Seminar: A Nanobody Against a DUF2171 Domain Protein from Methylovorus

Target, the DUF2171 domain-containing protein: MSVSHAILPGMPVLSAQNTKVGTVDGLEGTNLIKLTKDEQGQHHYIPKDWVASTDNAEVKLSCDEKRAVSEWLTQPN

Starting nanobody, our first incumbent: QVQLQESGGGSVQAGGSLTLSCAASGYTLKDYSMGWFRQAPGKENEGVAAIYPDGGSTTYADSVKGRFTISRDNAKDTVYLRMNSLKPEDTAIYYCASSRYLGRGGRYEMYWGQGTQVTVSS

A model of the two together, with the target as the first chain:
Amino acid sequence: MSVSHAILPGMPVLSAQNTKVGTVDGLEGTNLIKLTKDEQGQHHYIPKDWVASTDNAEVKLSCDEKRAVSEWLTQPN
Amino acid sequence: QVQLQESGGGSVQAGGSLTLSCAASGYTLKDYSMGWFRQAPGKENEGVAAIYPDGGSTTYADSVKGRFTISRDNAKDTVYLRMNSLKPEDTAIYYCASSRYLGRGGRYEMYWGQGTQVTVSS
Repeated sequence: MSVSHAILPGMPVLSAQNTKVGTVDGLEGTNLIKLTKDEQGQHHYIPKDWVASTDNAEVKLSCDEKRAVSEWLTQPN
Repeated sequence: QVQLQESGGGSVQAGGSLTLSCAASGYTLKDYSMGWFRQAPGKENEGVAAIYPDGGSTTYADSVKGRFTISRDNAKDTVYLRMNSLKPEDTAIYYCASSRYLGRGGRYEMYWGQGTQVTVSS
């Protein structure tokens, strides 16, 4: 399912349980959100399909943090 | 500091059109991402549209896709939201936002305008 949302750099990315997954750095291609670098200088990429809402200038995901971290990408696909 | 001032709000009948403007001062906006958000009475602040500095990358909320168009004029440091086929549910205060890079480990901070009211009558 392709979902379009108003996503700006700097918006926090939160799990379904409101734990912080990352911060938006920008968009990658048509289907990915690029997150800001982590403590090791690594960008991660998550599918736009995971986004449930952008209410309150927050990117709220439909999945929990553990799943997001286990499935996110280290390079665009 | 970036200062954002919205204009172009007002009242319109359903099916009508409005164009909102967001003028920036204090910085040249060509390097910043810009967006529009809205808040209707009793609802959460909803992201409506965003435009990136690379000259055209845009995103839209599903509720407005195909009806609203975000654009920017970097020479005027101004961002626009053209709103067509307006519906009563589009009634809200519309806020312009700018995403400013702080240079602290890839951190960004959002700056907000004061808001402009859009009212759509059935």

Everything here, structures and binding outcomes alike, is computed; nothing has been measured. Residues are numbered sequentially along each chain, so the nanobody numbers follow no antibody scheme.

Now the site. The target offers a largely nonpolar patch around Leu8 and Pro9, with Ala57 close by. Asp25 supplies a negative charge, and exposed backbone runs through Ser4, His5 and Ile7. In the starting model, the binder's Tyr52 and Ala50 (CDR2), Ser33 (CDR1) and Ser99, Tyr108 and Met110 (CDR3) meet this surface. Framework residues help: Phe37 and Trp112 touch nonpolar groups, Glu44 and Asn45 hydrogen-bond to Asn56, and Tyr60 and Asp62 pair with target backbone. Each mutant is compared with the incumbent of the moment.

1. The first mutant carries one CDR2 edit, Tyr52→Asn. Its predicted affinity, set against the incumbent, comes out behind, so the incumbent stays. The old Tyr52 hydrogen-bonds to the backbone of the target's Ile7 and lies against Pro9, Gly26 and Leu27. Asn52 has no reliably modelled placement. A likely reason is that a small polar side chain cannot replace the aromatic ring's nonpolar contact.

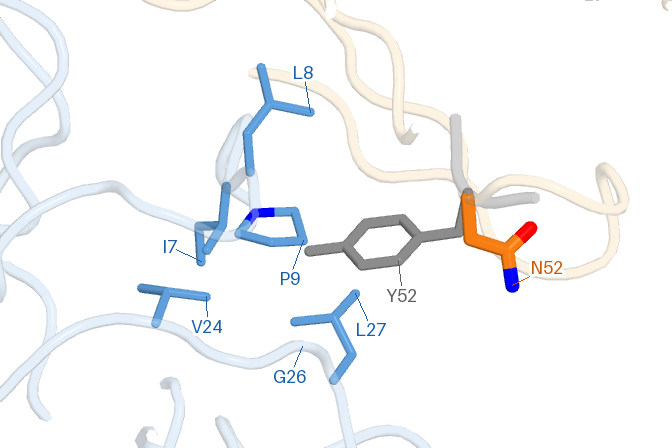
Close-up of Tyr52→Asn laid onto the earlier design's pose, old side chain gray, new one orange, and target residues Ile7, Leu8, Pro9, Val24, Gly26 and Leu27 blue. Here and below, any dashes link polar atoms that lie close in one sampled model; a bond that most other predictions lack is treated as absent in the text.

2. Next come three edits together: Thr59→Ser in CDR2, with Ser99→Arg and Tyr108→Leu in CDR3. They likely make the binder looser than the incumbent, which we keep. Thr59 hydrogen-bonds to the backbone of His5 and Ile7, Ser99 to that of Pro9, and Tyr108 to Asp25 while also touching Pro9, Gly10 and Thr36. The model is unsure where the replacements sit. Leu108 cannot hydrogen-bond through its side chain, which may contribute, but the three effects can't be separated.

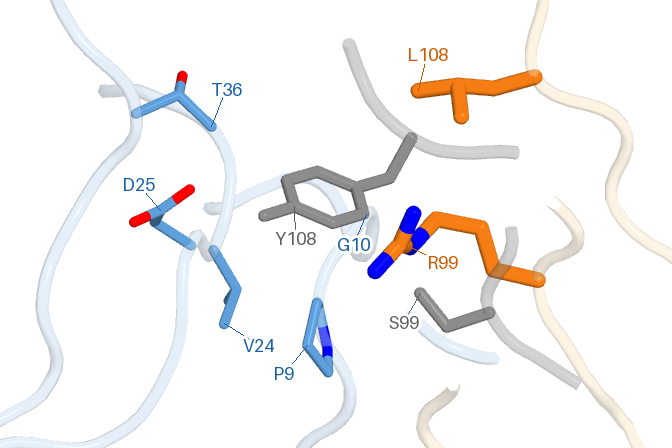
Close-up of Tyr108→Leu and Ser99→Arg laid onto the earlier design's pose, with target residues Pro9, Gly10, Val24, Asp25 and Thr36.

3. This mutant has a single CDR3 edit, Tyr101→Lys. It is predicted to bind the target better, and Lys101 goes forward in the new incumbent. Tyr101 makes no steady contact with the target, whereas Lys101 forms a salt bridge with Asp25. Tyr52 loses its contact with Gly26, and Ser99 its packing against Pro9. The simplest inference is that opposite charges attract, and that this outweighs the small losses.

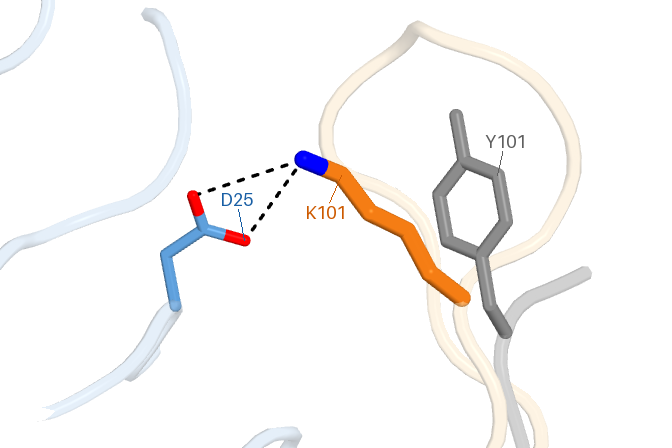
Close-up of Tyr101→Lys, with target residue Asp25.

4. Three edits again: Gly35→Leu in CDR1, Tyr52→His in CDR2 and Ser99→Arg in CDR3. Binding-wise, the mutant is predicted to be severely impaired, and the incumbent holds. Gly35 only grazes Leu8. Tyr52 bonds to Ile7's backbone and covers Pro9 and Leu27, while Ser99 touches Leu8 and bonds to Pro9's backbone. None of the new side chains is placed with confidence. Leu35 and Arg99 are both much bulkier than what they replace, so crowding is plausible, though no single edit can be blamed.

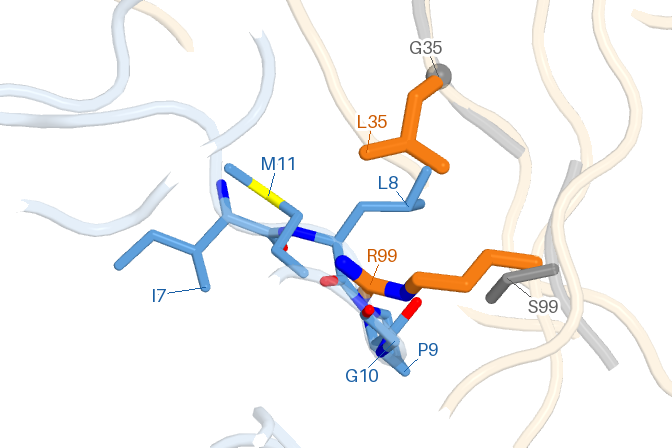
Close-up of Ser99→Arg and Gly35→Leu laid onto the earlier design's pose, with target residues Ile7, Leu8, Pro9, Gly10 and Met11.

5. Here Ser99→Phe, in CDR3, stands alone. Predicted affinity goes down a long way, and the incumbent is unchanged. Ser99 sits against Leu8 and hydrogen-bonds to the backbone of Pro9. Phe99 can't make that side-chain bond, and its position is uncertain in the model. Although the patch is nonpolar, a large ring is probably too big for this spot.

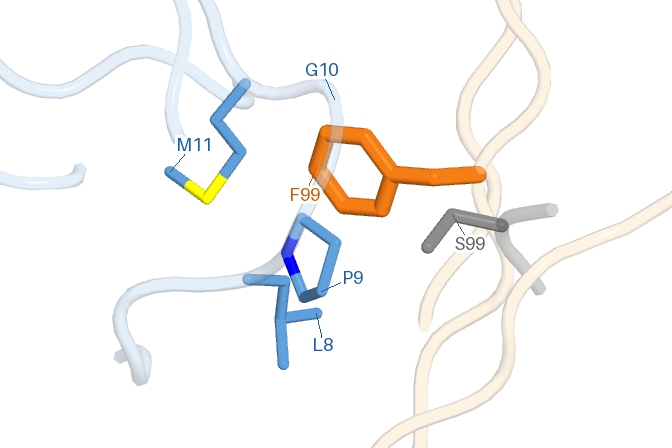
Close-up of Ser99→Phe, with target residues Leu8, Pro9, Gly10 and Met11.

6. Two edits: Tyr52→Glu in CDR2 and Arg104→Ser in CDR3. Set against the incumbent, this mutant is predicted to be a weaker binder, and it is dropped. Tyr52 has its bond to Ile7's backbone and its contacts with Pro9 and Leu27; Arg104 merely comes near Lys37. Neither new residue gets a trustworthy placement. Glu52 would put a negative charge beside nonpolar side chains, a plausible cost, but the pair can't be split.

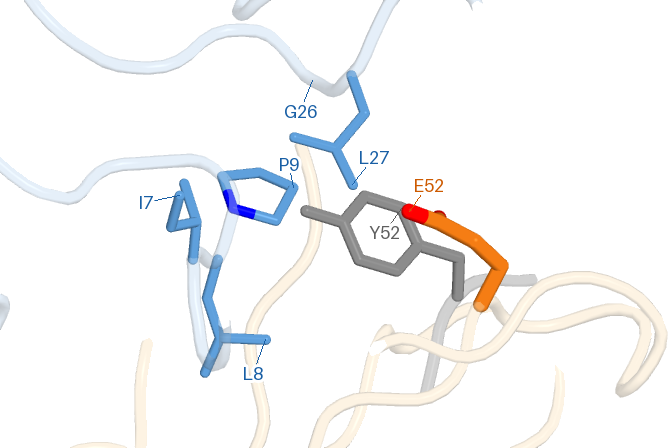
Close-up of Tyr52→Glu, with target residues Ile7, Leu8, Pro9, Gly26 and Leu27.

7. Tyr52→Ser is the only edit in this mutant, again in CDR2. Its predicted affinity comes out far behind the incumbent's, so Tyr52 remains. The same bond to Ile7's backbone and the same cover over Pro9 and Leu27 are at stake, and the model can't say what Ser52 does instead. Ser keeps a hydroxyl but loses the ring, which suggests that nonpolar bulk matters here.

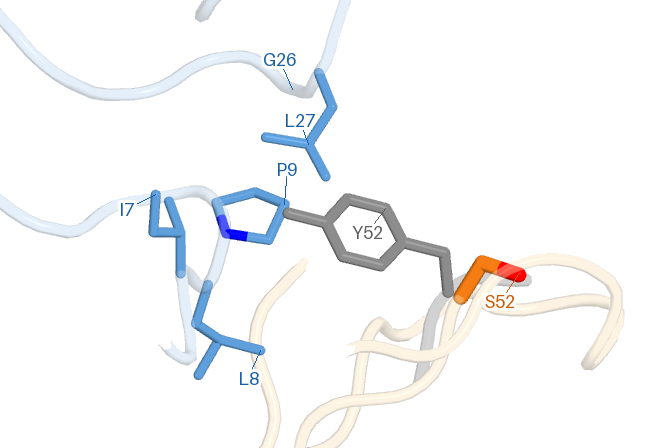
Close-up of Tyr52→Ser laid onto the earlier design's pose, with target residues Ile7, Leu8, Pro9, Gly26 and Leu27.

8. We move to the end of CDR3 with Met110→Leu. This edit likely makes a looser binder than the incumbent, which stays. Met110 rests on Gly10; Leu110 has only glancing contact with Leu8, Met11 and Ala57. Elsewhere, Phe37 lets go of Ala57, and Asp62 loses both Val3 and its side-chain bond to Ser4's backbone. Leu is shorter than Met, so it may simply reach less well.

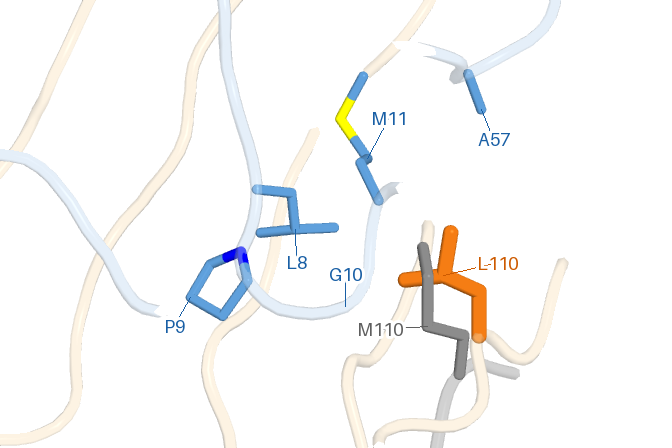
Close-up of Met110→Leu, with target residues Leu8, Pro9, Gly10, Met11 and Ala57.

9. The edit is Thr59→Ala, in CDR2. The mutant is predicted to bind about as well as the incumbent, and it isn't carried forward. In this incumbent Thr59 only skims His5, Ala6, Ile7 and Leu27, and Ala59 skims His5 and Ala6. Asp62 also loses Val3. With so little contact at stake, a near-neutral result is reasonable.

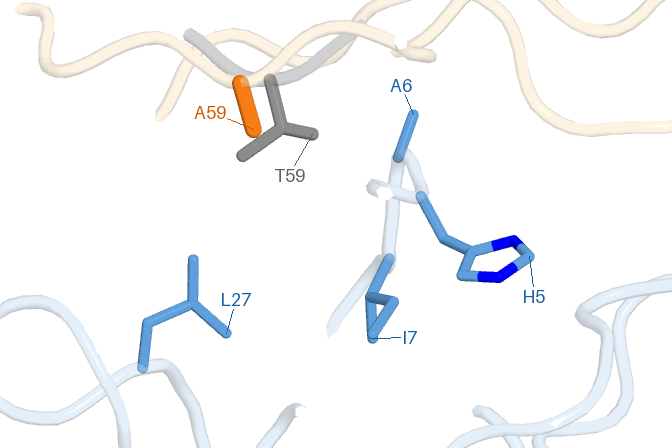
Close-up of Thr59→Ala, with target residues His5, Ala6, Ile7 and Leu27.

10. Two neighbouring CDR2 edits, Tyr52→Phe and Pro53→Ser, arrive together. Binding-wise, the mutant is predicted to be improved, and both edits enter the new incumbent. Phe52 gives up the bond to Ile7's backbone but lies against Ile7, Pro9, Gly26 and Leu27. Residue 53 has no steady target contact before or after. Ala50 now meets Leu8, and Tyr60 gains backbone bonds to Ser4 and His5. Phe's nonpolar ring suits its surroundings, though the edits aren't tested apart.

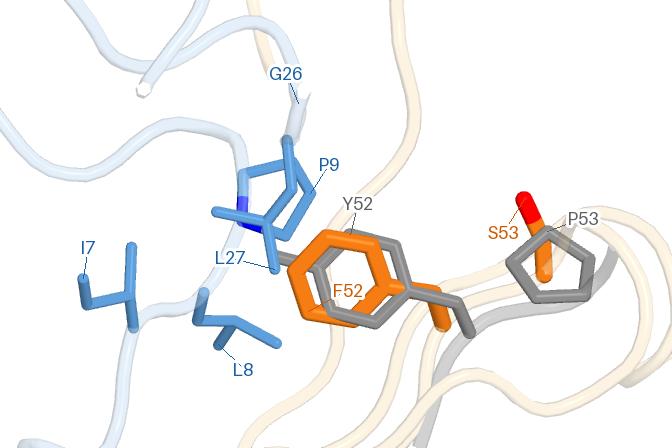
Close-up of Tyr52→Phe and Pro53→Ser, with target residues Ile7, Leu8, Pro9, Gly26 and Leu27.

11. Back to CDR3 for Met110→Phe. Predicted affinity stays about the same, and the incumbent keeps Met110. Met110 covers Leu8 and Gly10; Phe110 covers those and Met11. Ser99 gains Leu8, but Phe37 loses it, and Tyr108 no longer packs against Asp25 or Thr36. Gains and losses may roughly cancel.

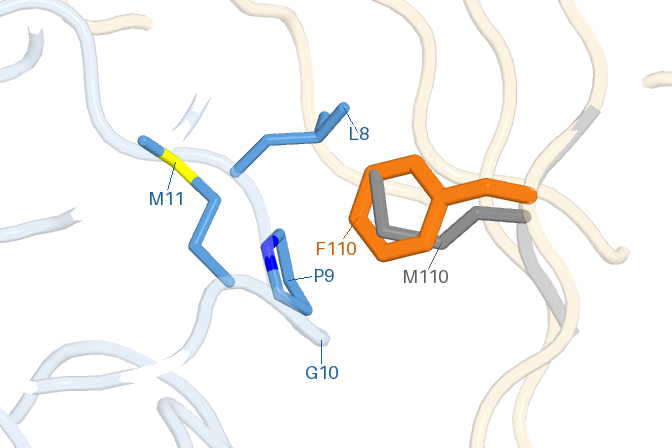
Close-up of Met110→Phe, with target residues Leu8, Pro9, Gly10 and Met11.

12. This mutant pairs Ser33→Ala in CDR1 with Gly106→Arg in CDR3. It is predicted to be a weaker binder than the incumbent, which survives. Residue 33 touches Pro9 either way. Gly106 grazes Thr36, while Arg106 grazes Thr36, Lys37, Asp38 and Glu39. Phe52 loses Ile7, Tyr60 loses its backbone bond to Ser4, and Met110 loses Gly10. Those losses fit the drop, but don't show which edit causes it.

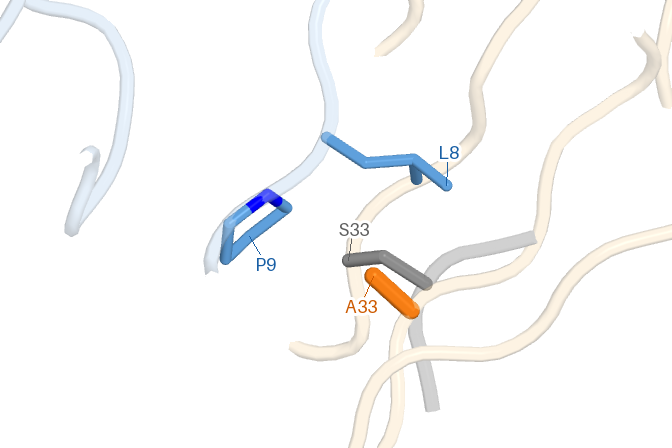
Close-up of Ser33→Ala, with target residues Leu8 and Pro9.

13. Two CDR2 edits: Ala50→Trp and Thr59→Met. The mutant's predicted affinity comes out far behind, and neither edit is kept. Ala50 nestles against Leu8, and Thr59 hydrogen-bonds to Ile7's backbone. The replacements have no dependable position. Trp is vastly larger than Ala, so crowding against Leu8 is a fair guess, while Met59 can't supply Thr's hydroxyl bond.

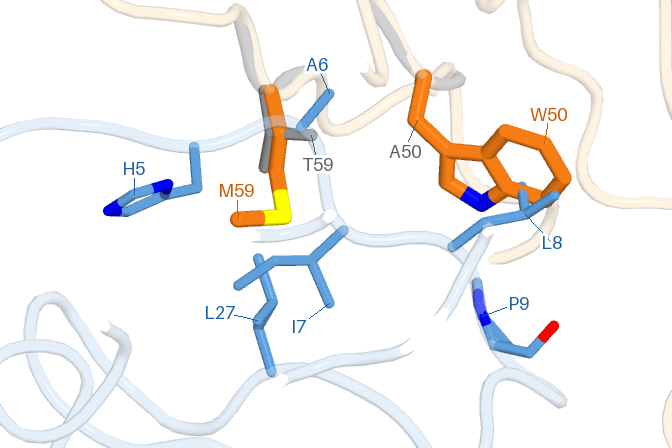
Close-up of Thr59→Met and Ala50→Trp laid onto the earlier design's pose, with target residues His5, Ala6, Ile7, Leu8, Pro9 and Leu27.

14. Ser33→Thr, in CDR1, is tested alone. It likely makes a much looser binder than the incumbent, so Ser33 stays. Ser33 touches Pro9; Thr33 touches Pro9 and Leu8. Thr59 also gains a bond to His5's backbone, and Ser99 packs on Pro9. Against that, Ala50 loses Leu8, Phe52 loses Gly26, and Tyr60 loses its backbone bond to Ser4. Thr's extra bulk may disturb its neighbours, but the contacts don't fully account for so large a fall.

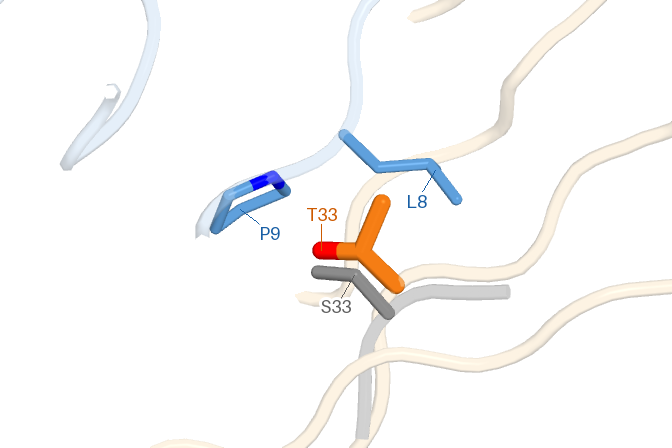
Close-up of Ser33→Thr, with target residues Leu8 and Pro9.

15. Two CDR3 edits: Ser99→Asp and Gly106→Leu. The mutant is predicted to bind the target far worse, and the incumbent carries on. Ser99 bonds to Pro9's backbone; Gly106 only brushes Thr36. The model commits to no position for either new side chain. Asp99 brings a negative charge to a mostly nonpolar spot, which may hurt, but Leu106 could share the blame.

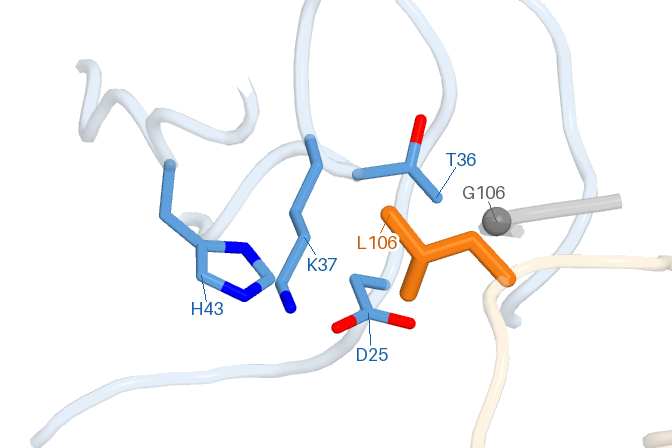
Close-up of Gly106→Leu laid onto the earlier design's pose, with target residues Asp25, Thr36, Lys37 and His43.

16. Three edits, one per CDR: Met34→Phe, Phe52→Leu and Met110→Phe. Binding-wise, the mutant is predicted to be greatly improved, and all three join the new incumbent. Residue 34 grazes Leu8 before and after. Leu52 keeps Pro9 and Leu27 but drops Ile7 and Gly26. Phe110 covers Leu8 and Gly10, just as Met110 did, and Tyr108 no longer packs against Asp25 or Thr36. The listed contacts shrink, so they don't explain the gain, and it belongs to the trio.

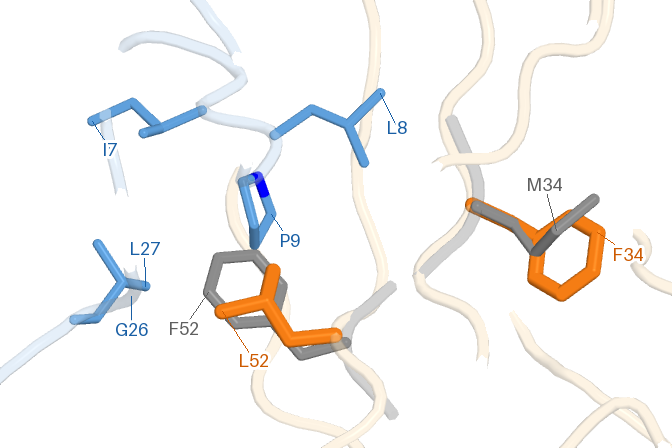
Close-up of Phe52→Leu and Met34→Phe, with target residues Ile7, Leu8, Pro9, Gly26 and Leu27.

17. Ala50→Trp in CDR2 is joined by Phe110→Gln in CDR3. Predicted affinity goes down sharply, and the incumbent is retained. Ala50 sits on Leu8, and Phe110 on Leu8 and Gly10. Neither newcomer is confidently placed. Gln110 swaps a nonpolar ring for a polar chain, and Trp50 adds great bulk; either could do harm.

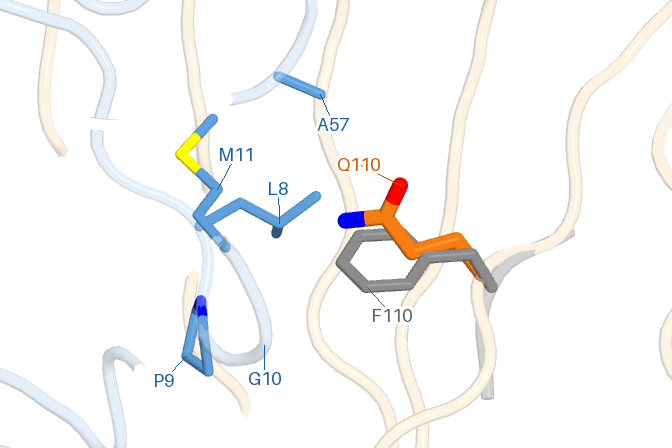
Close-up of Phe110→Gln laid onto the earlier design's pose, with target residues Leu8, Pro9, Gly10, Met11 and Ala57.

18. Two CDR3 edits: Lys101→Asp and Gly106→Gln. Against the incumbent, this is predicted to be a far weaker binder, and Lys101 stays. Lys101 holds the salt bridge to Asp25, while Gly106 grazes Thr23 and Thr36. The new side chains can't be located reliably. Asp101 removes the attraction and would set like charges near each other, a likely cost, with Gln106's share unknown.

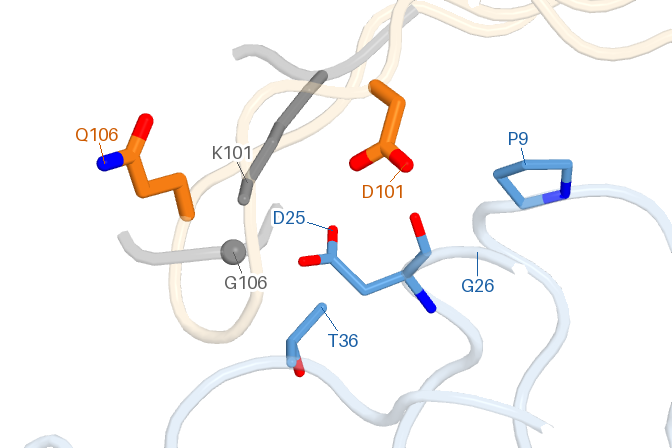
Close-up of Lys101→Asp and Gly106→Gln laid onto the earlier design's pose, with target residues Pro9, Asp25, Gly26 and Thr36.

19. Three edits: Leu29→Ile in CDR1, Leu52→Tyr in CDR2 and Gly105→Thr in CDR3. The mutant's predicted affinity comes out far behind, and the incumbent stands. Tyr52 regains the bond to Ile7's backbone and touches Ile7, Pro9 and Leu27, where Leu52 has only the last two. Residues 29 and 105 have no steady target contact in either version. Glu44 gains Asn56, but Phe37 loses Met11, Ala50 loses Leu8, and Tyr60 loses its backbone pairing with His5. Those losses may matter more than the regained bond, though the edits can't be separated.

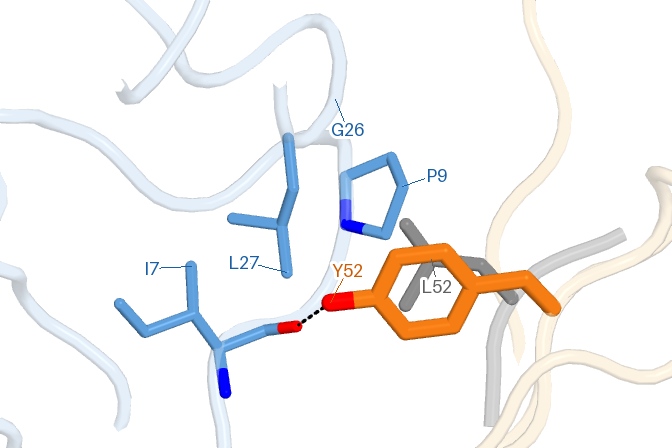
Close-up of Leu52→Tyr, with target residues Ile7, Pro9, Gly26 and Leu27.

That closes the series. The overall best is the mutant from paragraph 16, which carries Met34→Phe, Tyr52→Leu, Pro53→Ser, Tyr101→Lys and Met110→Phe relative to the start, and is predicted to bind far better than it.

Final design: QVQLQESGGGSVQAGGSLTLSCAASGYTLKDYSFGWFRQAPGKENEGVAAILSDGGSTTYADSVKGRFTISRDNAKDTVYLRMNSLKPEDTAIYYCASSRKLGRGGRYEFYWGQGTQVTVSS

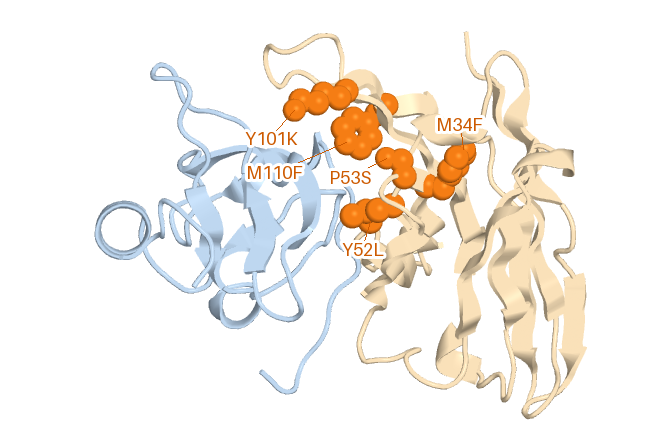
The whole final complex, target pale blue and binder pale orange, with the side chains that differ from the start as orange spheres.

So what does this target want from a binder? The predictions favor a nonpolar side chain at position 52, over Pro9 and Leu27. Asn and Ser fare worse there on their own, as do His and Glu in company. Phe and Leu appear in the improved designs, but always alongside other edits, so their exact ranking against Tyr stays open.

At position 110, facing Leu8 and Gly10, they favor Met or Phe. Leu does worse, and Gln fails in a pair. Phe alone is neutral, so its value in the winning trio may depend on its partners.

Position 101 has the clearest charge lesson: Lys, opposite Asp25, is favored on its own evidence, and an acid is best avoided.

Close to Leu8 and Pro9, small residues are favored: Ser33, Ala50 and Ser99. Thr33 and Phe99 each do much worse alone. Trp50, Arg99 and Asp99 appear only in losing combinations, so the case against them is less certain. Position 59 tolerates Ala, while Gly106 is best left alone for now, since every replacement came with another edit and lost.

Finally, keep the framework contacts, which were never edited here: Phe37 and Trp112 on the nonpolar surface, Glu44 and Asn45 at Asn56, and Tyr60 and Asp62 along the Ser4 and His5 backbone. Tyr108, bonded to Asp25, also looks worth keeping, though its one replacement was tested only in a group.